# Designing an antibody Fv against ribosomal protein bL21

How does a binder complement a surface where arginines and lysines lie among acidic side chains, nonpolar patches and exposed backbone? This site on the bacterial large ribosomal subunit protein bL21 poses that problem across several strands and loops. All structures and binding changes described here are computational predictions, not experimental observations.

Target sequence: MYAVVETGGKQYRVQEGDSLVVERLDAPADGEVALERVLLVADGETCKVGTPVVDGARVVARVEKHLRGPKVTVFTYKAKKNQHRKLGHRQELTRLRIEKIEG

Starting Fv: VH: QVQLQQSGPRLVRPSQTLSLTCAISGDSVTNRLSAWSWIRQSPSRGLEWLGRTWFSARRIDDYAVSVKSRITVNPDTSRNQFTLQLNSVTPEDTALYYCARGYSEDEDDIFPIDYWGQGTLVTVSS VL: QSALTQPASVSGSPGQSITISCTGTSSDVGLLFYLSWYQQHPDKAPKVLLYEVDERASGVSSRFSGSKSGNTASLTISGLQAEDQADYHCSSDKLGLIIVFGGGTKLTVL

A model of the two together, with the target as the first chain:
Amino acid sequence: MYAVVETGGKQYRVQEGDSLVVERLDAPADGEVALERVLLVADGETCKVGTPVVDGARVVARVEKHLRGPKVTVFTYKAKKNQHRKLGHRQELTRLRIEKIEG
Amino acid sequence: QVQLQQSGPRLVRPSQTLSLTCAISGDSVTNRLSAWSWIRQSPSRGLEWLGRTWFSARRIDDYAVSVKSRITVNPDTSRNQFTLQLNSVTPEDTALYYCARGYSEDEDDIFPIDYWGQGTLVTVSS
Amino acid sequence: QSALTQPASVSGSPGQSITISCTGTSSDVGLLFYLSWYQQHPDKAPKVLLYEVDERASGVSSRFSGSKSGNTASLTISGLQAEDQADYHCSSDKLGLIIVFGGGTKLTVL
């Protein structure tokens, strides 16, 4: 059984027990979150496809840790001042453990 | 200073479970700044990270896809050690096995490996 | 078949500078996230030299430096010395989800 979920503008194919890293979610470490934008649920030969989401489906996950990605150069443009800045930036991320696919 | 002392069998028969132990001194297996890995090395595949265990709010385990169905890395807080259990071994699991500490001075979970055990050459053969 | 490609060998004379490359193969495996370099002398465990591309580990000589351009990282050893003769490995850590090592480079000091 697997699902396709959408969070942070990206799609992820997940199964129970999987770990993944997504854009930072607003939840405490060791907290439970629900990913409710479920685009597809496949269970053996049964497949529910969302239009755009599968109604009543959700993926329950646990926050393992909030972390940052590797340092990258960020080009920041400030409007009307014509300023450009290079900054060391790390993307804010959340690492999840998929506990259950519902629906 | 941190020291990692390995122990375990050097010969394992195919289909059995490979079990190795790494005793830690100078750090705690539950130290939230540390991650505890097993890495193996063979002439054909070079260095290959297998998995690790570490603690954030809870225990976190990470496993290489190639062995994920067969591996468990367990911390033992009472003896301050961690173990490798690799099930259903084949001759392709013959390698020099290292335990290793990754250490993050910052909260960013960057764990470069700064201490390695002495290595255990494990042969999988009948 | 490593997702990180390194030259099999490089050589140099004492006092010279040499560079060892590490290139990702553009799959999800081998992306250069948290990149580290390790030195390994014969019959010994690896020792970390650099992490996060260019940060030297404690006690590592400033003769060792690192850089990255695109999907290729480089380890540079300046003022080459006999004891630098060893194998060198790069590694990439994608946030704990994927951790890989390069195939290694044998450095010979002539």
């Amino acid at each position: 059984m697997y699902a396709v979920v959408e969070t942070g503008g990206k799609q992820y194919r997940v199964q129970e027990g999987d770990s993944l890293v997504v854009e930072r979610l607003d939840a405490p470490a060791d907290g439970e979150v629900a990913l409710e934008r479920v685009l597809l649920v496949a269970d053996g030969e049964t497949c529910k496809v969302g239009t755009p989401v599968v109604d009543g489906a959700r993926v329950v996950a646990r926050v393992e840790k909030h972390l940052r990605g590797p340092k990258v150069t960020v080009f920041t443009y400030k409007a009307k001042k014509n300023q450009h800045r290079k900054l060391g930036h790390r993307q804010e991320l959340t690492r999840l453990r998929i506990e259950k696919i519902e629906g | 200073q941190v020291q990692l002392q390995q122990s375990g069998p050097r010969l394992v028969r195919p289909s059995q479970t490979l079990s190795l132990t790494c005793a830690i001194s100078g750090d705690s297996v539950t130290n939230r700044l540390s991650a505890w890995s097993w890495i193996r090395q063979s002439p054909s595949r070079g260095l290959e990270w297998l998995g690790r265990t570490w603690f954030s709010a809870r225990r976190i385990d990470d496993y290489a896809v190639s062995v994920k169905s067969r591996i468990t890395v367990n911390p033992d807080t009472s003896r301050n050690q961690f173990t490798l259990q690799l099930n259903s071994v084949t001759p392709e699991d013959t390698a020099l096995y290292y335990c290793a500490r990754g250490y993050s001075e910052d909260e960013d979970d960057i764990f470069p490996i700064d201490y390695w055990g002495q290595g255990t050459l494990v042969t999988v053969s009948s | 078949q490593s997702a990180l490609t390194q030259p099999a060998s490089v050589s140099g004379s004492p006092g010279q500078s040499i560079t060892i490359s590490c290139t990702g193969t553009s799959s999800d495996v081998g992306l250069l996230f948290y990149l580290s370099w390790y030195q390994q002398h014969p019959d010994k465990a690896p020792k970390v030299l650099l992490y996060e591309v260019d940060e030297r580990a404690s006690g590592v000589s400033s003769r060792f430096s690192g850089s990255k351009s695109g999907n290729t990282a480089s380890l540079t050893i300046s003022g080459l010395q006999a004891e630098d003769q060893a194998d060198y490995h790069c590694s990439s850590d994608k946030l704990g989800l994927i951790i890989v090592f390069g195939g290694g480079t044998k450095l010979t000091v002539l």

Numbering runs sequentially along each chain and follows no antibody scheme. At the start, heavy-chain CDR-H2 faces strands carrying target D30, E64, K65, R95 and R97, and CDR-H3 also reaches K65. Light-chain CDR-L1 meets target R68 and P70, CDR-L2 pairs with target R90, and CDR-L3 covers target S19, V21 and L67. Each variant is built on, and compared with, the best design so far, called the parent.

Variant 1. Heavy-chain E107D/D108R changes two CDR-H3 acids that only graze target K65 and R90, respectively. The computed call is that binding is up, and this becomes the parent. Heavy-chain D107 forms a salt bridge with target K65, while heavy-chain R108 lies against target R90, close to the like charges of both that residue and target R68. The new pairing and packing may outweigh the repulsion, though neither swap is tested alone.

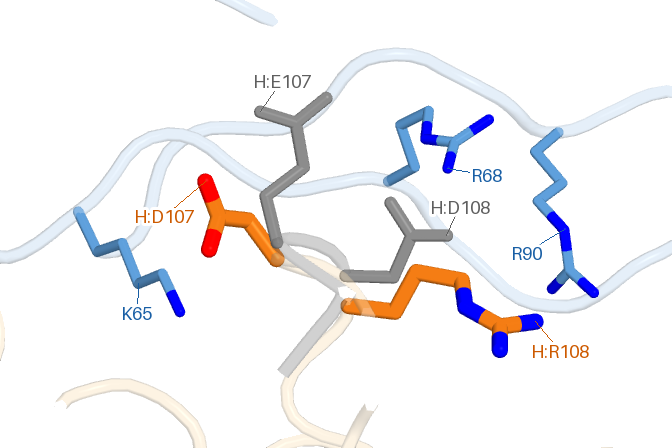
Heavy-chain E107D/D108R near target K65, R68 and R90, with old side chains in gray, new ones in orange and target residues in blue. Throughout, dashed lines are the polar contacts of just the one model drawn; the text counts only contacts that most of the models share.

Variant 2. Heavy-chain D106W in CDR-H3 and light-chain E52Q in CDR-L2 replace acids that form salt bridges with target R68 and R90, respectively. In this mutant, predicted binding is diminished. Neither new residue keeps a steady contact. Heavy-chain D62 gains a salt bridge to target R97 and heavy-chain D109 a hydrogen bond to the target R68 backbone, but these apparently cannot repay the lost charge pairs.

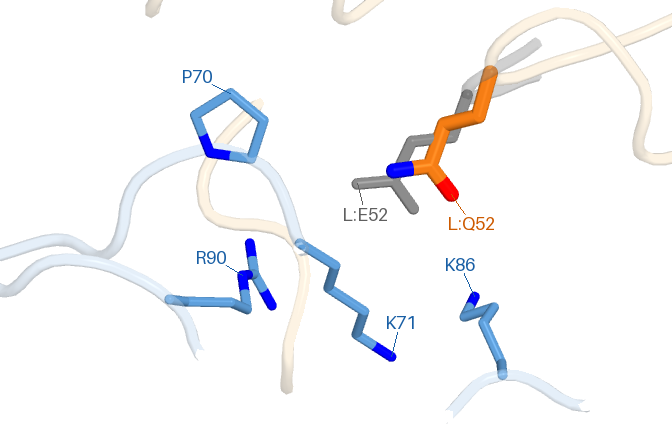
Light-chain E52Q with target P70, K71, K86 and R90.

Variant 3. Heavy-chain I60L alters a CDR-H2 residue resting on target E64, and light-chain F33Y a CDR-L1 ring resting on target P70. The swaps leave the modelled hold on the target looser than the parent's. The leucine still meets target E64, but the tyrosine has no lasting contact. Lost packing on the proline is a plausible cause, although the changed branching at heavy-chain position 60 could also matter.

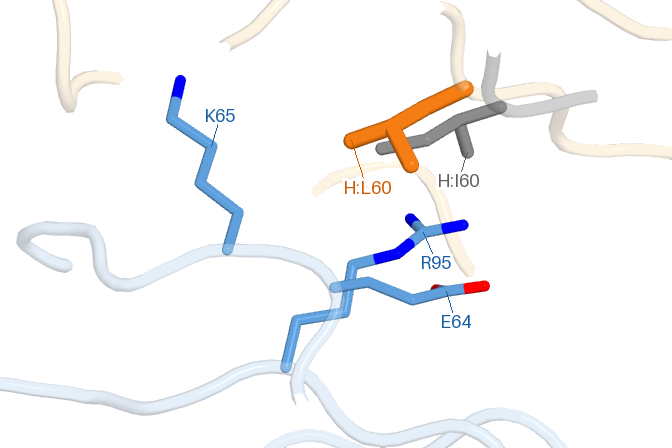
Heavy-chain I60L with target E64, K65 and R95.

Variant 4. Light-chain L95Y changes a CDR-L3 leucine that sits on target V21 and L67 and makes a backbone hydrogen bond with target R95. The sequence containing it is predicted to bind more tightly and becomes the parent. The tyrosine keeps those contacts and extends to target P70 and L93, while light-chain L97 picks up target L20. This swap stands alone, so it earns the credit, probably because the larger ring covers more of the nonpolar patch.

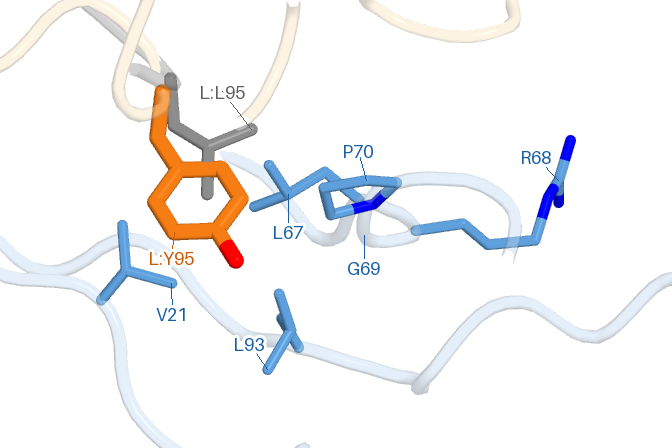
Light-chain L95Y with target V21, L67, P70 and L93.

Variant 5. Heavy-chain R58Y removes a CDR-H2 arginine paired with target D30 and close to target R62. Light-chain Y34N removes a CDR-L1 ring that lies on target G69 and P70 and hydrogen-bonds to the target R68 backbone. The prediction here is that binding is down. Heavy-chain Y58 rests on target D30 and E64 but cannot form a salt bridge, and light-chain N34 only brushes target P70. Either loss could account for the decline.

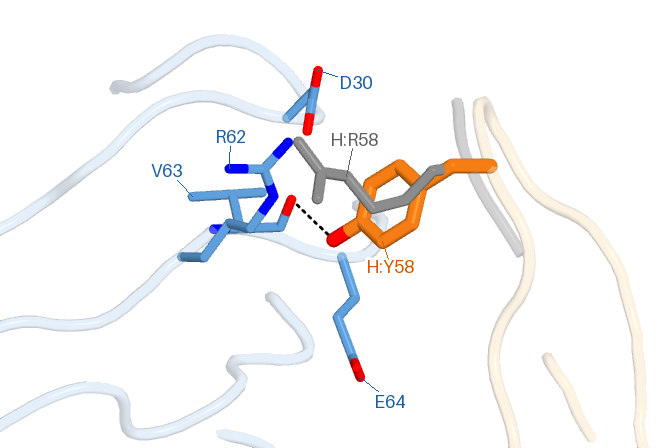
Heavy-chain R58Y with target D30, R62, V63 and E64.

Variant 6. Heavy-chain R52F replaces a CDR-H2 arginine that sits near the like charge of target R95. For this mutant, computed binding is greatly diminished, and the complex can no longer be modelled reliably. Relieving a repulsion would ordinarily help, so the target contacts do not explain this. The arginine may instead support the shape of the binder's own loops.

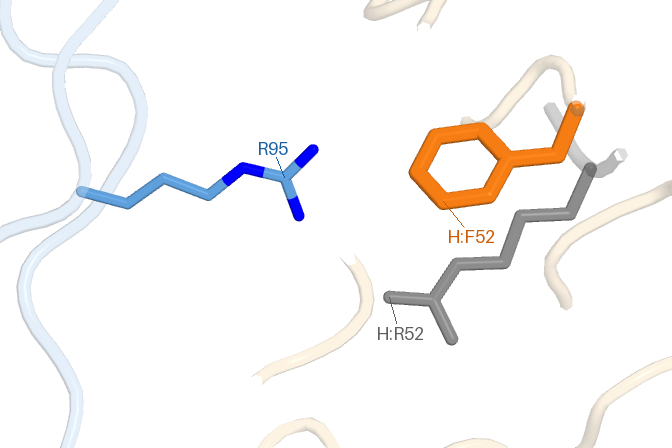
Heavy-chain R52F with target R95.

Variant 7. Heavy-chain S56D/I60H changes two CDR-H2 residues: the serine hydrogen-bonds to the backbone of target E64 and touches target K65, and the isoleucine leans on that same glutamate. Together the swaps leave the predicted hold far looser than the parent's. No trustworthy binding arrangement emerges, so new contacts cannot be assigned. An acid beside target E64 may be repelled, and histidine may be a poor substitute for aliphatic packing.

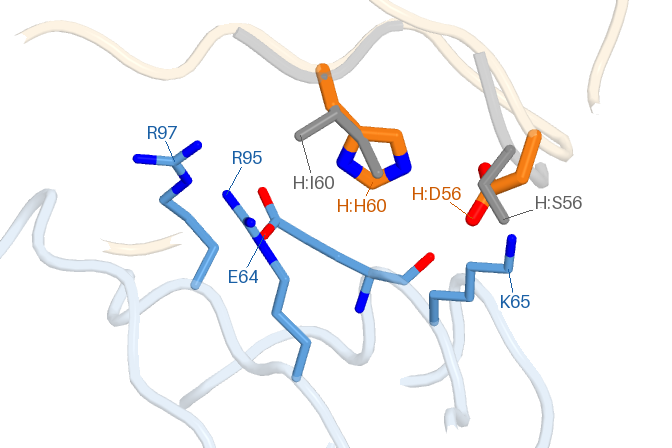
Heavy-chain S56D/I60H laid onto the parent's pose, with target E64, K65, R95 and R97.

Variant 8. Heavy-chain D61Q alters a CDR-H2 residue with a backbone hydrogen bond to target R97, and light-chain L97H a CDR-L3 leucine covering target S19, L20 and V21. The resulting sequence is expected to bind more loosely. Yet those contacts all survive, the histidine adds hydrogen bonds to target S19, and heavy-chain D62 pairs with target R97. The contacts offer no clear explanation, though burying a polar ring may cost more in lost hydration than its hydrogen bonds return.

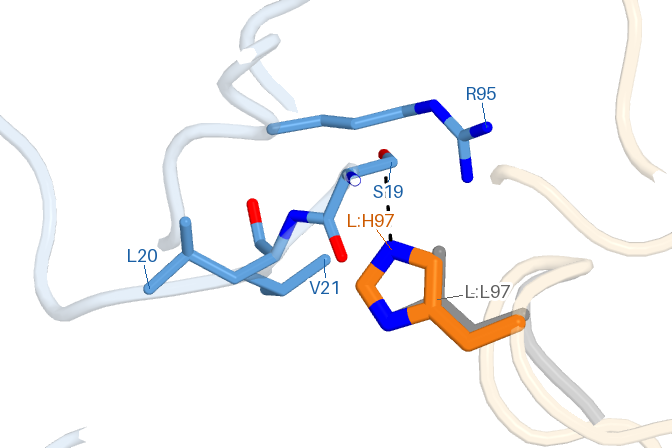
Light-chain L97H with target S19, L20, V21 and R95.

Variant 9. Heavy-chain D61E lengthens the acid that makes the backbone hydrogen bond to target R97. The modelled call is that binding is about flat, so the parent stays. The hydrogen bond persists, while heavy-chain S56 loses its packing against target K65. A backbone contact plausibly cares little about one extra methylene in the side chain.

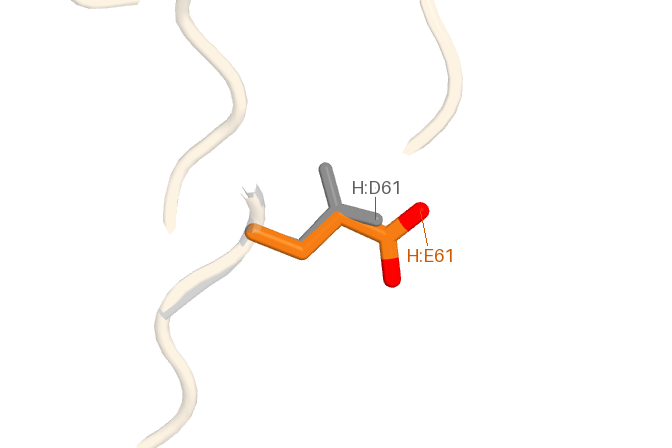
Heavy-chain D61E, with no target residue close enough to be drawn.

Variant 10. Heavy-chain S56T/D107P changes the serine that contacts target E64 and K65, along with an aspartate that in the current parent only skims target R68. This mutant shows enhanced predicted binding and becomes the parent. The threonine hardly reaches target E64, but the proline makes a backbone hydrogen bond with target K65. Target R68 gains a salt bridge from heavy-chain D106 and a backbone-to-backbone hydrogen bond with heavy-chain R108, which no longer crowds the charge of target R90. Heavy-chain D109 gives up its salt bridge to target K65. Proline restricts backbone rotation and may settle CDR-H3 into a better-fitting shape, but the threonine's share cannot be separated.

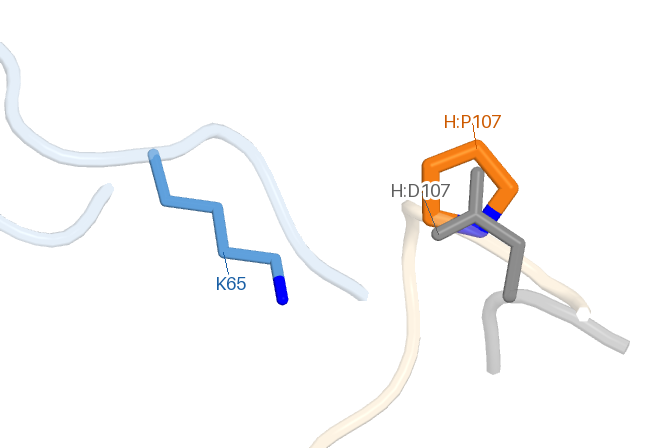
Heavy-chain D107P with target K65.

Variant 11. Heavy-chain D106E lengthens the acid paired with target R68, and light-chain F33W enlarges a ring now only glancing off target P70. They leave the computed hold looser than the parent's. The tryptophan remains marginal, the glutamate finds no steady partner, and heavy-chain P107 and R108 lose their backbone hydrogen bonds to the target. Charge alone seems insufficient at heavy-chain position 106, where extra length may disturb the loop, though the tryptophan could contribute.

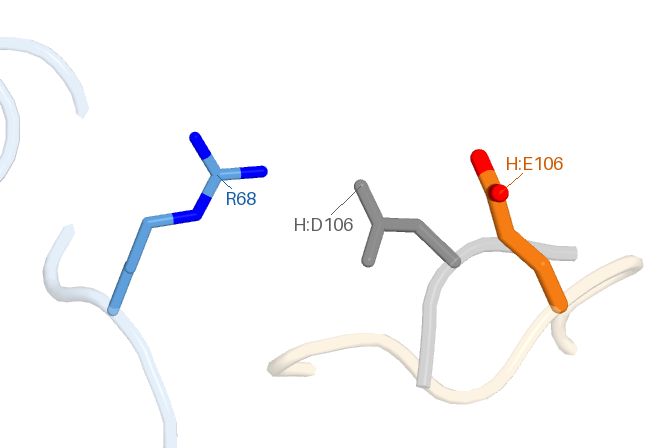
Heavy-chain D106E with target R68.

Variant 12. Heavy-chain R108Y replaces an arginine lying against target R68 and bonded to it backbone to backbone. Light-chain Y95L removes the ring spanning target V21, L67, G69, P70 and L93. The sequence containing both is modelled to bind more loosely. Heavy-chain Y108 keeps the backbone bond and adds target H66, but the leucine falls short of target G69 and P70, and heavy-chain D109 loses a salt bridge to target R68. Reduced coverage is a likely contributor, consistent with variant 4.

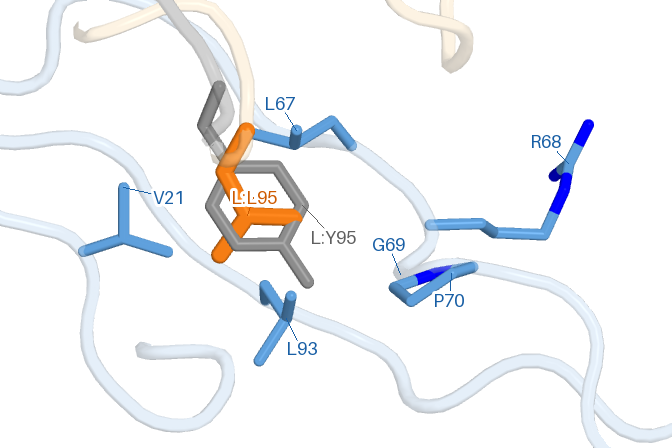
Light-chain Y95L with target V21, L67, G69, P70 and L93.

Variant 13. Heavy-chain R108T puts a small polar residue at that contact with target R68, again alongside light-chain Y95L on the nonpolar patch. The predicted call is that binding is down. The threonine retains the backbone bond, the leucine touches only target V21, and heavy-chain D109 again loses its salt bridge to target R68. Because this variant and the previous one share the leucine, neither establishes that heavy-chain position 108 needs arginine.

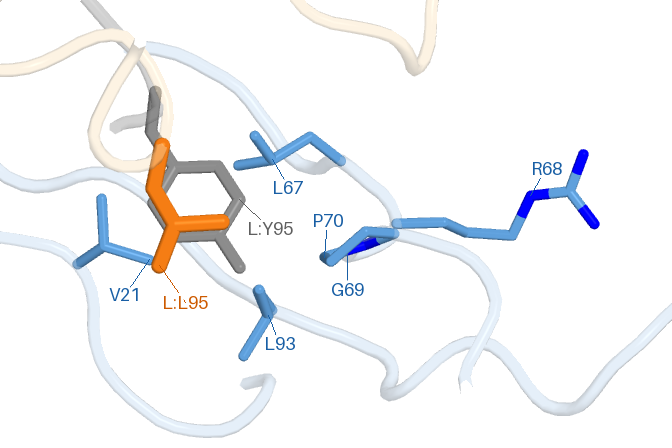
Light-chain Y95L beside target V21, L67, R68, P70 and L93.

Variant 14. Light-chain Y95F/L97W takes the hydroxyl off the tyrosine on the nonpolar patch and enlarges the leucine over target S19, L20 and V21. The mutant's expected binding is diminished. The phenylalanine keeps the tyrosine's contacts except target G69, and light-chain Y34 loses its hydrogen bond to that glycine's backbone. The tryptophan reaches nothing new. The hydroxyl may help seat the target loop, or the indole may be too bulky, and new salt bridges to target K71 and R90 do not appear to compensate.

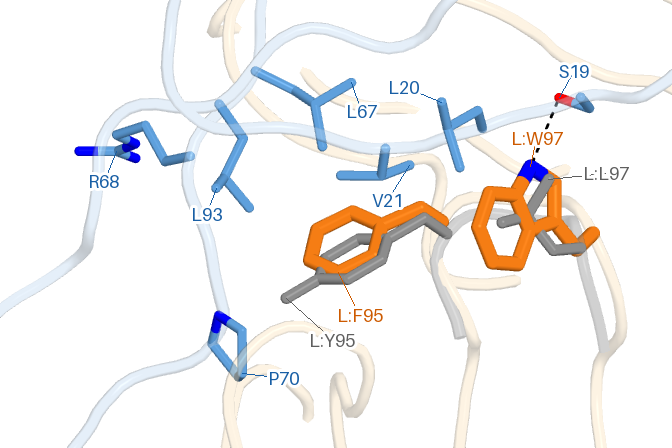
Light-chain Y95F/L97W with target S19, L20, V21, L67, P70 and L93.

Variant 15. Heavy-chain A57Y enlarges a CDR-H2 alanine touching target D30, and light-chain L97Y replaces the leucine on target S19, L20 and V21. The pair leaves the predicted hold looser than the parent's. Heavy-chain Y57 adds target A29, and light-chain Y97 trades target L20 for target R95. Meanwhile heavy-chain R58 slips off target R62, and light-chain Y95 off target G69. The added bulk may displace neighbours that already fit.

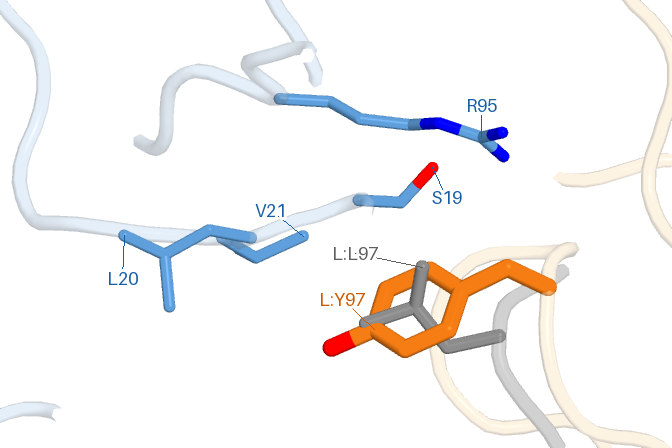
Light-chain L97Y with target S19, L20, V21 and R95.

Variant 16. Light-chain Y34D replaces the tyrosine that covers target G69 and P70 and hydrogen-bonds to the backbone of target R68 and G69. The sequence containing it is computed to bind more loosely. The aspartate makes no stable contact, although heavy-chain D109 gains a salt bridge to target R90. Like the asparagine in variant 5, it is probably too short to do the ring's work.

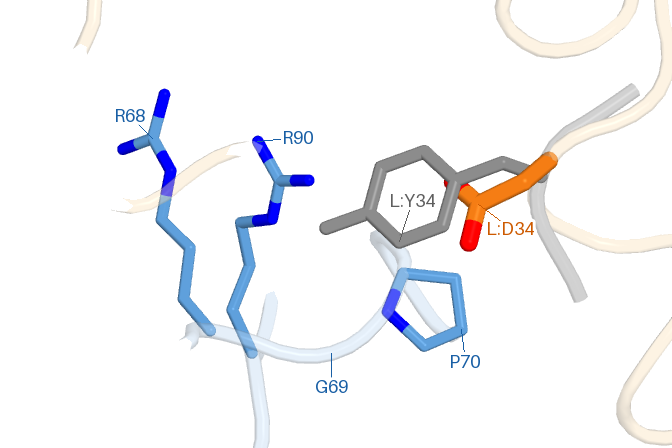
Light-chain Y34D with target R68, G69, P70 and R90.

The best design overall is variant 10, which differs from the start by heavy-chain S56T/E107P/D108R and light-chain L95Y. It is predicted to bind far better than the start, and its interface is modelled with confidence.

Final Fv: VH: QVQLQQSGPRLVRPSQTLSLTCAISGDSVTNRLSAWSWIRQSPSRGLEWLGRTWFTARRIDDYAVSVKSRITVNPDTSRNQFTLQLNSVTPEDTALYYCARGYSEDPRDIFPIDYWGQGTLVTVSS VL: QSALTQPASVSGSPGQSITISCTGTSSDVGLLFYLSWYQQHPDKAPKVLLYEVDERASGVSSRFSGSKSGNTASLTISGLQAEDQADYHCSSDKYGLIIVFGGGTKLTVL

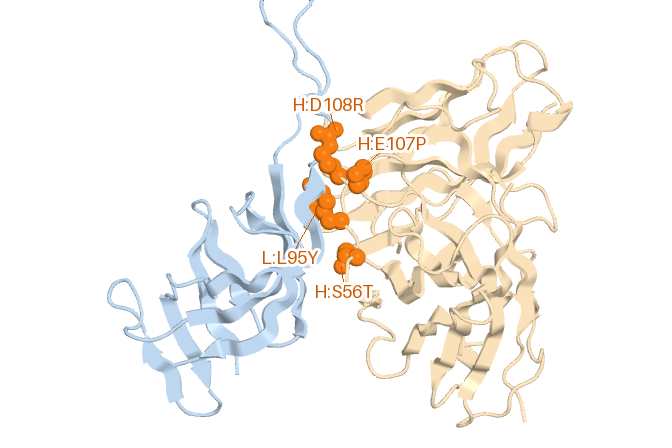
The whole final complex, with the target in pale blue, the binder in pale orange and side chains that differ from the start as orange spheres.

On the target's nonpolar surface, the predictions favor tyrosine at light-chain position 95, spanning target V21, L67, P70 and L93, and at light-chain position 34, where it combines packing with hydrogen bonds to the target backbone. Leucine is the safest choice at light-chain position 97: every ring tried there fares worse, though always alongside another swap.

On the charged surface, they favor keeping heavy-chain D106 and D109 against target R68, heavy-chain D62 against target R95, light-chain E52 against target R90, and heavy-chain R58 against target D30. They also favor a CDR-H3 that makes backbone hydrogen bonds with target K65 and R68, as the loop with heavy-chain P107 does. Heavy-chain position 61 accepts either acid.

The predictions argue against shortening light-chain Y34, replacing heavy-chain R52 with phenylalanine, or combining aspartate and histidine at heavy-chain positions 56 and 60 beside target E64. At this site, a side chain seems to need the right reach and shape as much as a complementary charge.